Side-chain variants of a minibinder against TusC

The target was the sulfurtransferase complex subunit TusC from Halomonadaceae.

Target sequence: MTDVPPYHGDLLVILRHGPHGSSLLREGLDAALVAAAFGRDVSLLFMGEGISALVRDQQVGPLGQKGTAATLQMLEMYDIDRLLVDGEGLAGLGLAPRDLMLPVEVLDSSAMAVQPKVHRLVLTF

Starting binder sequence: SKEEKKEKIIRPYLKRMLEGMKKEGPEAYAKYDNSKVMAEFTKDEYGVETEEELMKKIEEVLNQ

Computed backbone of the complex, before any changes:
């Protein structure tokens, strides 16, 4: 008998969109916060344009746009600290892990493929 | 604390969901991509089966 794979969490929220152009990033972050507030163990996976949510040096714009730092404070407030980043996506944007505002786990292709299997529920935004 | 999370995150979330269900109808609300996923998640959390049951449950929770 093989063991059940160890679960990394209850919910994986995949974030594919940046902070501009749509509300999907905010919707995904809200879903993660709700699940954490219900007591679920939540991971975030940033890929594609979603990686831009983690980039340093965003400034508050003329319209009072909140930067990435405010978003990350909300995550920490609710103990969402498992932040995963698609390594191919990061490299494709010309970014290195040091360009990001918080420590993340950068995933290679095999680790990316495993993530849906080690979370009980997956939501994609 | 549990009460802080309930007041700051869960109750506003439930109010927004109830508002959407009243505006669209509970079944139509749950047909949008992300609304469908979140409605299914919330039904599972409260142990209810249908969107109308979910709406009723949310009203009960918010009226305490």
């Amino acid at each position: 008998m093989t063991d059940v794979p160890p679960y990394h969490g209850d919910l994986l929220v995949i974030l594919r969109h940046g902070p501009h152009g749509s509300s999907l990033l905010r919707e995904g972050l809200d879903a993660a916060l709700v699940a954490a507030a219900f007591g679920r163990d939540v991971s975030l996976l940033f890929m594609g344009e979603g990686i831009s949510a983690l980039v340093r040096d965003q400034q508050v714009g003329p319209l009072g746009q909140k930067g990435t730092a405010a978003t990350l404070q909300m995550l920490e407030m609710y103990d969402i600290d498992r932040l995963l980043v698609d390594g191919e996506g990061l490299a494709g944007l010309g970014l290195a892990p040091r360009d990001l505002m918080l420590p993340v786990e950068v995933l290679d292709s095999s680790a990316m493929a495993v993530q849906p299997k080690v979370h009980r529920l997956v939501l994609t935004f | 604390s549990k009460e802080e999370k309930k007041e700051k995150i869960i109750r506003p979330y439930l109010k927004r969901m109830l508002e959407g269900m009243k505006k669209e109808g509970p079944e139509a609300y749950a047909k949008y991509d992300n609304s469908k996923v979140m409605a299914e998640f919330t039904k599972d959390e409260y142990g209810v089966e249908t969107e109308e049951e979910l709406m009723k449950k949310i009203e009960e929770v918010l009226n305490q």

All structures and binding outcomes described here were predicted by computation, and none was measured experimentally.

The first mutant, D44S in helix 3 of the binder, was predicted to boost binding and became the baseline. D44 had only grazed the target's R40, and serine made no lasting contact with the target. The aspartate's charge thus seemed dispensable, although the contacts did not explain the gain.

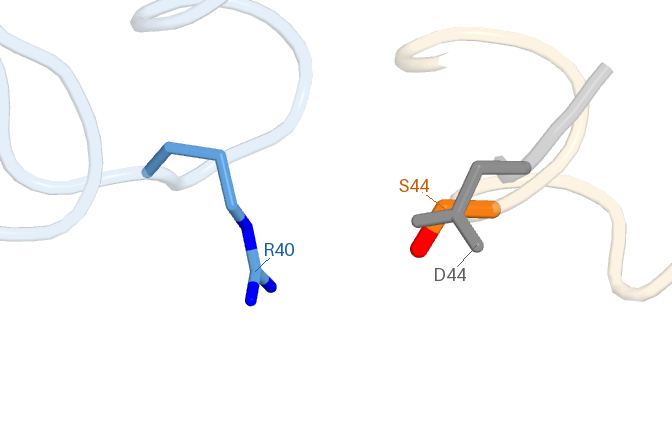
D44S near target R40, with the old side chain in gray, the new in orange and the target in blue. These views use one predicted model apiece and draw its polar contacts as dashes; the text follows the consensus of the predictions, so the two can differ.

I10L, in helix 1, reduced predicted binding and was not kept. Isoleucine had rested against both A37 and F38 of the target, whereas leucine reached only F38. As the two are equal in size, the position of the branch probably determined the fit to this nonpolar patch.

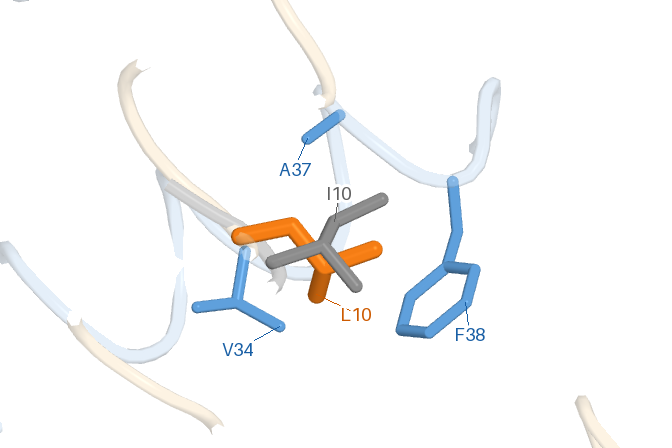
I10L with target V34, A37 and F38.

N34H, in helix 3, was strongly disfavored by the calculation. Asparagine had lain against F125, at the end of a target strand, but the histidine mutant could not be placed reliably on the target. The bulkier ring may have fitted poorly, though there were no dependable new contacts to confirm this.

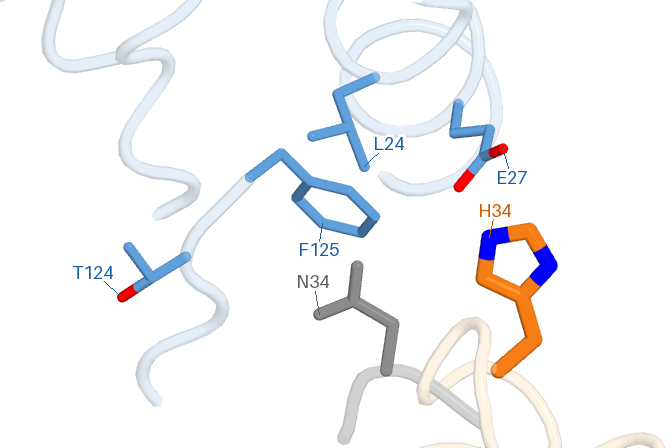
N34H superimposed on the baseline pose, with target L24, E27, T124 and F125.

With I9V, in helix 1, predicted binding was essentially unchanged, and the baseline kept isoleucine. Valine met the same target residues, L33, V34, A37 and Y78, so this largely hydrophobic surface appeared to tolerate a side chain one carbon smaller.

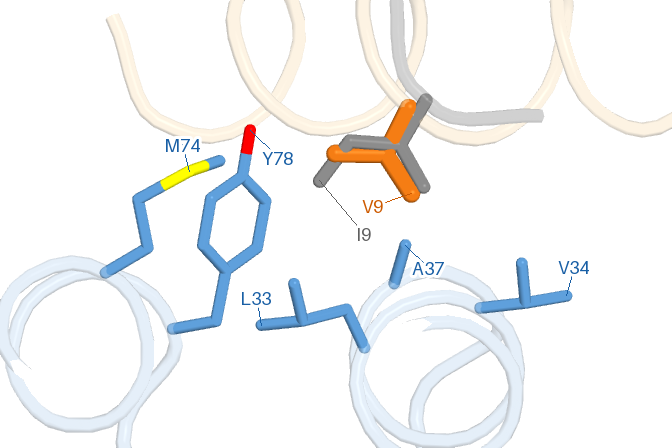
I9V with target L33, V34, A37, M74 and Y78.

Combining K5R with I9V in helix 1 was computed to be about neutral, and neither mutation was carried forward. Valine again preserved the contacts of isoleucine, while arginine touched the target's M77 as well as Y78, which lysine had already reached. Elsewhere, the binder's N34 gained a hydrogen bond to the backbone of target T124. These additions brought no evident advantage.

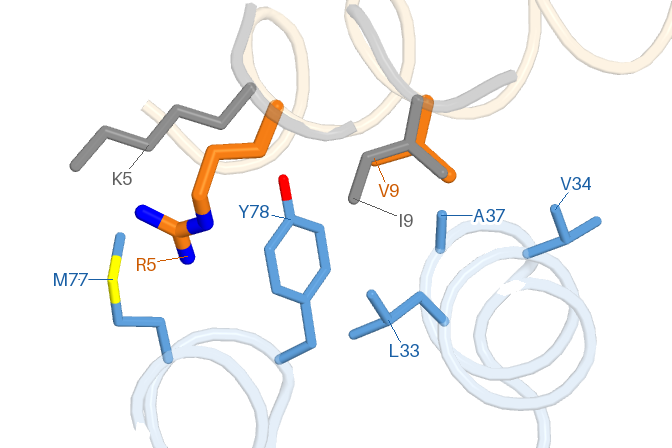
K5R and I9V with target L33, V34, A37, M77 and Y78.

I10Y was predicted to diminish binding greatly. Like leucine, tyrosine kept the target's F38 but lost A37, and in helix 3 the binder's V37 also parted from target L121. Both replacements suggested that this site suited the compact, beta-branched shape of isoleucine, and the large ring may additionally have shifted the binder on the target.

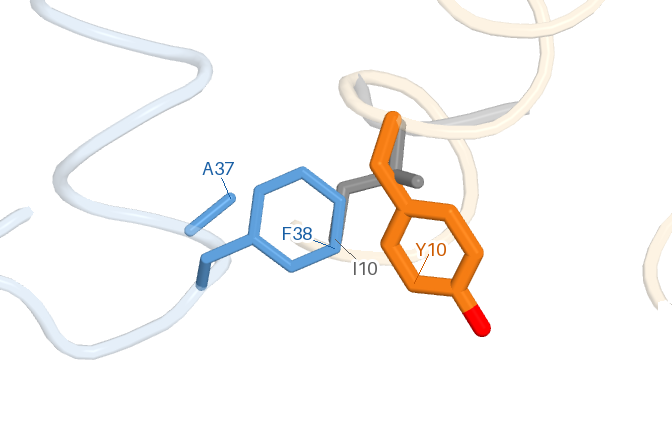
I10Y with target A37 and F38.

The double mutant of I9V and N34F was computed to be highly unfavorable. It yielded no trustworthy arrangement of the complex, so the fate of the old contacts could not be followed. Because I9V alone had been neutral, suspicion fell on the phenylalanine, a large nonpolar ring replacing a small amide beside the target's F125.

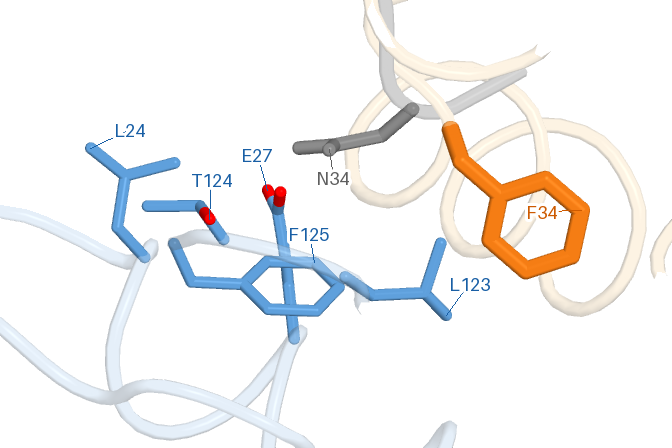
N34F with target L24, E27, L123, T124 and F125.

Predicted binding was also sharply reduced by N34T, which left the binder's position on the target uncertain. Threonine is small and polar, so bulk alone could not account for the sensitivity of this site. The particular reach and hydrogen-bonding geometry of asparagine next to the target's T124 and F125 offered a more consistent explanation.

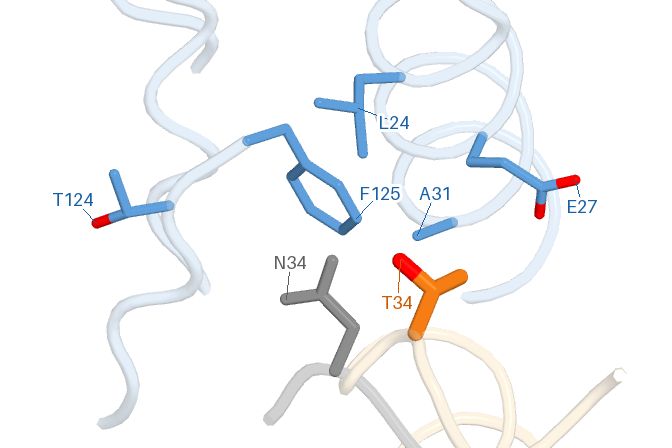
N34T with target L24, E27, A31, T124 and F125.

F41I, in helix 3, was favored by the calculation and joined D44S in the baseline. Phenylalanine had contacted the target's A35, F38, R40 and L121. Isoleucine gave up A35 and F38, kept the others, reached L11 and added a backbone hydrogen bond with R40. The binder's T42 now lay against target F38, and its N34 bonded to the backbone of target T124. The smaller hydrophobic side chain may have let helix 3 settle better against the target's strands.

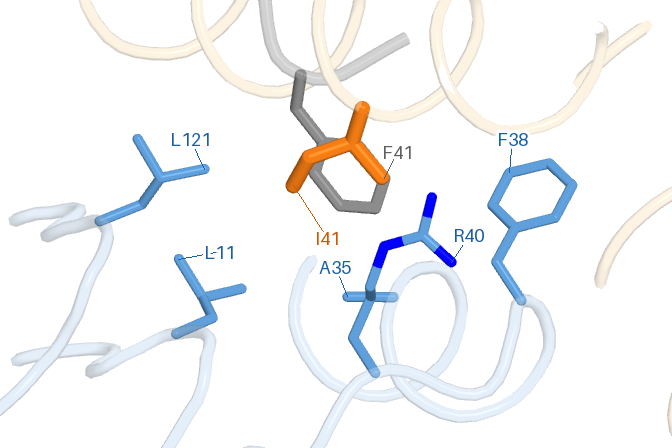
F41I with target L11, A35, F38, R40 and L121.

Y13M in helix 1, together with M38V in helix 3, was predicted to diminish binding severely. In the baseline, Y13 had covered the target's V34 and F38, and M38 had spanned its A31, V34 and L123. No reliable complex emerged for the mutant. Shrinking both side chains may have left the surface around target V34 underfilled, but their effects could not be separated.

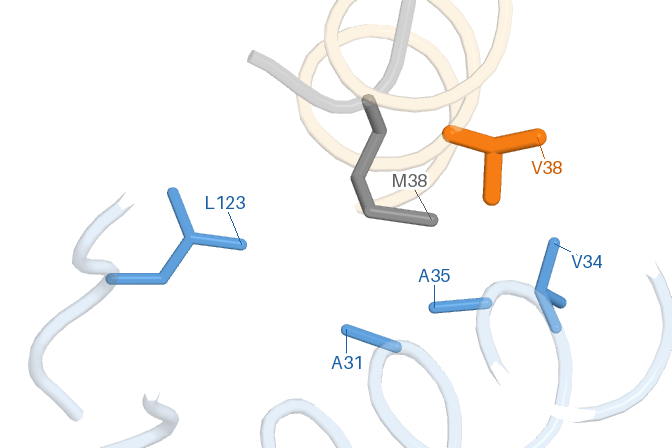
M38V with target A31, V34, A35 and L123.

T42F, in helix 3, left predicted binding about the same and was not adopted. The ring retained threonine's contact with target F38 and extended to V34. The target's D30 also gained a contact with the binder's Y13 and a salt bridge with its R16, but the backbone hydrogen bond between I41 and target R40 disappeared. The gains and the loss may have offset each other.

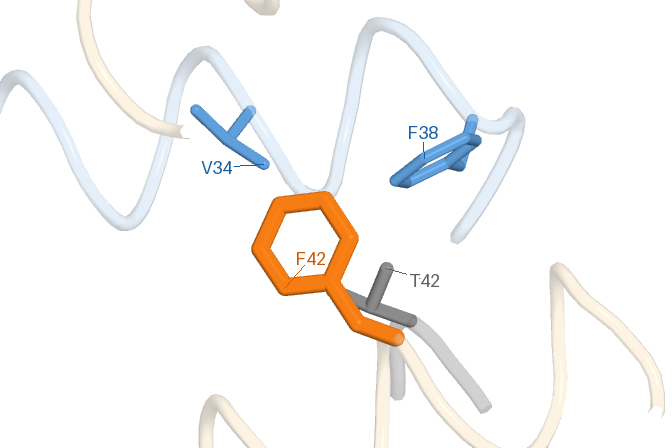
T42F with target V34 and F38.

V37M, also in helix 3, was computed to be unfavorable. Valine had touched both L121 and L123 on the target strand, while methionine held only L123. The binder's I41 and Y46 lost their packing against target R40 and F38, respectively, although its R16 paired with target D30. The longer side chain plausibly pushed this part of the helix away from the target.

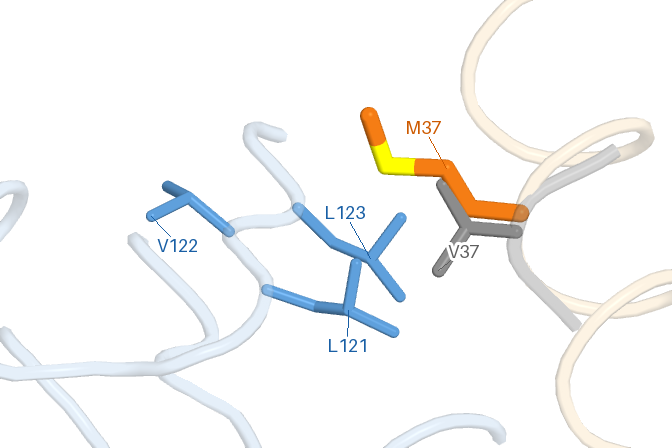
V37M with target L121, V122 and L123.

The calculation strongly disfavored the pairing of K6R in helix 1 with N34K. In the baseline, K6 had touched the target's A37 and made a backbone hydrogen bond with Y78, while N34 had fitted against the target's L123 and F125 and bonded to the T124 backbone. The mutant had no well-defined binding mode. This resembled the earlier replacements of N34, but a contribution from K6R could not be excluded.

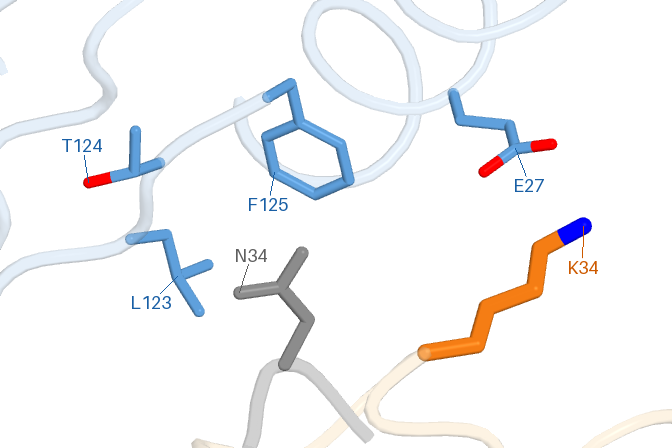
N34K superimposed on the baseline pose, with target E27, L123, T124 and F125.

N34F with V37A, both in helix 3, greatly reduced predicted binding. Phenylalanine touched the target's A31 and F125 but lacked asparagine's contact with L123 and its bond to T124. Alanine kept target L123 and lost L121. Further along the helix, I41 came away from target R40, and T42 from target F38. Helix 3 thus appeared to loosen over several turns, although neither mutation had been tested alone.

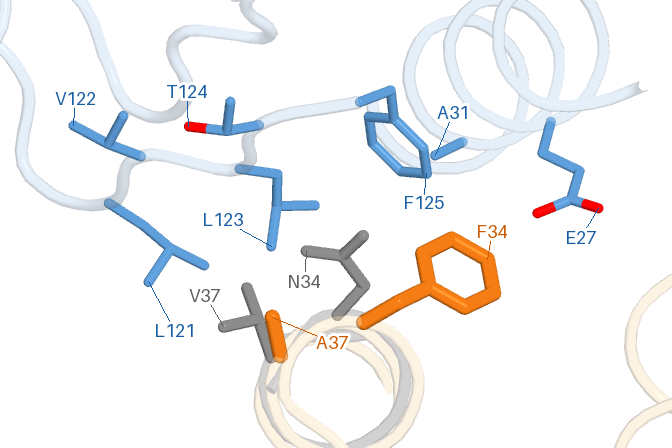
N34F and V37A with target E27, A31 and L121 through F125.

E45L, in helix 3, was computed to be very unfavorable. Leucine preserved glutamate's packing against the target's F38 but could not replace its salt bridge with R40, and the binder's I41 also lost its hold on that arginine. The carboxylate probably served both to balance the charge of R40 and to position this loop residue against the binder.

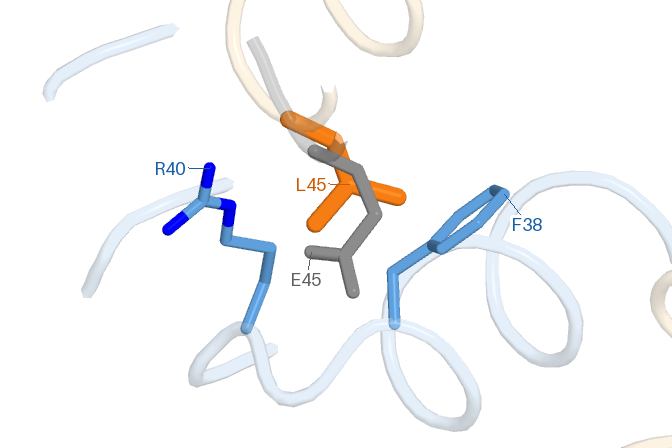
E45L with target F38 and R40.

Predicted binding was practically unchanged by I9L, and isoleucine stayed in the baseline. Leucine kept the target's L33, V34 and Y78 but lost A37 and M74. Meanwhile, the binder's K6 packed against target Y78, and its Y13 and R16 engaged target D30, perhaps in compensation. Position 9 therefore accepted the same exchange that had been disfavored at position 10.

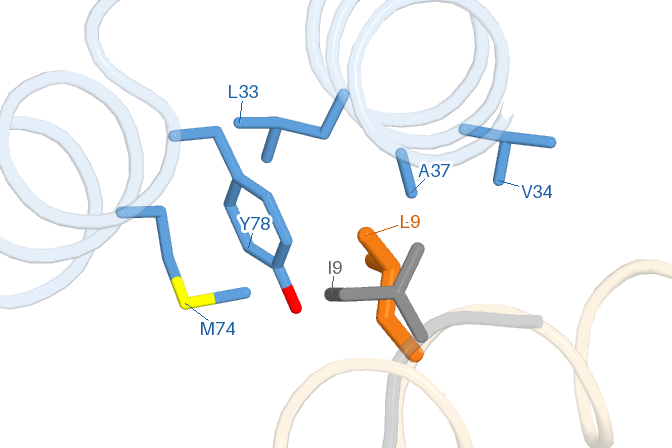
I9L with target L33, V34, A37, M74 and Y78.

K5R in helix 1 and S44E in helix 3 together improved predicted binding, and both entered the baseline. Arginine reproduced lysine's contacts with the target's M77 and Y78, including the backbone hydrogen bond. Serine had at most brushed target R40, whereas glutamate formed salt bridges with both R40 and R120. The binder's R16 also paired with target D30. Being one carbon longer than the original aspartate, glutamate may have reached charges that D44 could not. The new salt bridges and the earlier neutral result with K5R and I9V pointed toward S44E, but no mutant isolated it.

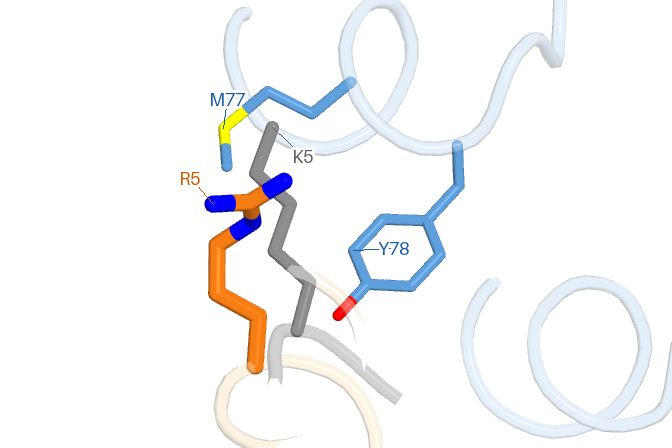
K5R with target M77 and Y78.

This mutant was the best of the series. It differed from the starting design by K5R, F41I and D44E, its predicted binding was greatly improved, and its interface was modelled with confidence.

Final binder sequence: SKEERKEKIIRPYLKRMLEGMKKEGPEAYAKYDNSKVMAEITKEEYGVETEEELMKKIEEVLNQ

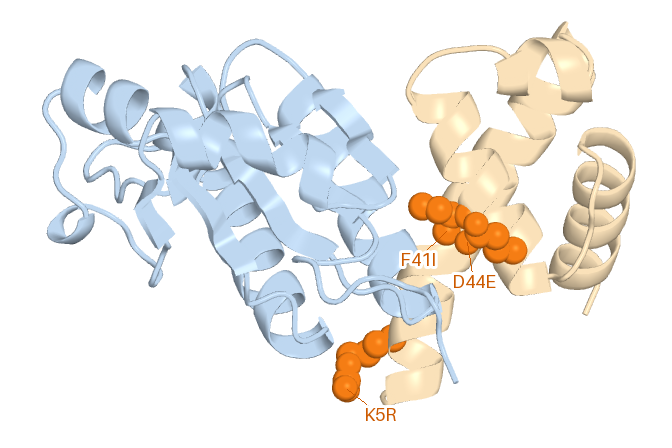
The final complex, with the target in pale blue, the binder in pale orange and the side chains changed by K5R, F41I and D44E as orange spheres.

Overall, the predictions favored a binder that covered the nonpolar face of TusC with two helices. In helix 1, they preferred isoleucine at position 10, against target A37 and F38, over leucine or tyrosine. Position 9 accepted isoleucine, valine or leucine, and position 5 accepted lysine or arginine beside target Y78. The binder's Y13 and M38 covered target A31 and V34, and shrinking them together was disfavored.

In helix 3, the predictions favored asparagine at position 34, bonded to the target strand at T124, and every mutant lacking it fared much worse. Compact, branched hydrophobic residues suited the target's strand leucines, with valine preferred to methionine at position 37 and isoleucine to phenylalanine at 41, while extra bulk at 42 brought no benefit. Toward the target's R40 and R120, the favored design presented glutamates at positions 44 and 45. The changes to avoid, by these calculations, were replacing N34, reshaping I10, lengthening V37 and removing the charge of E45.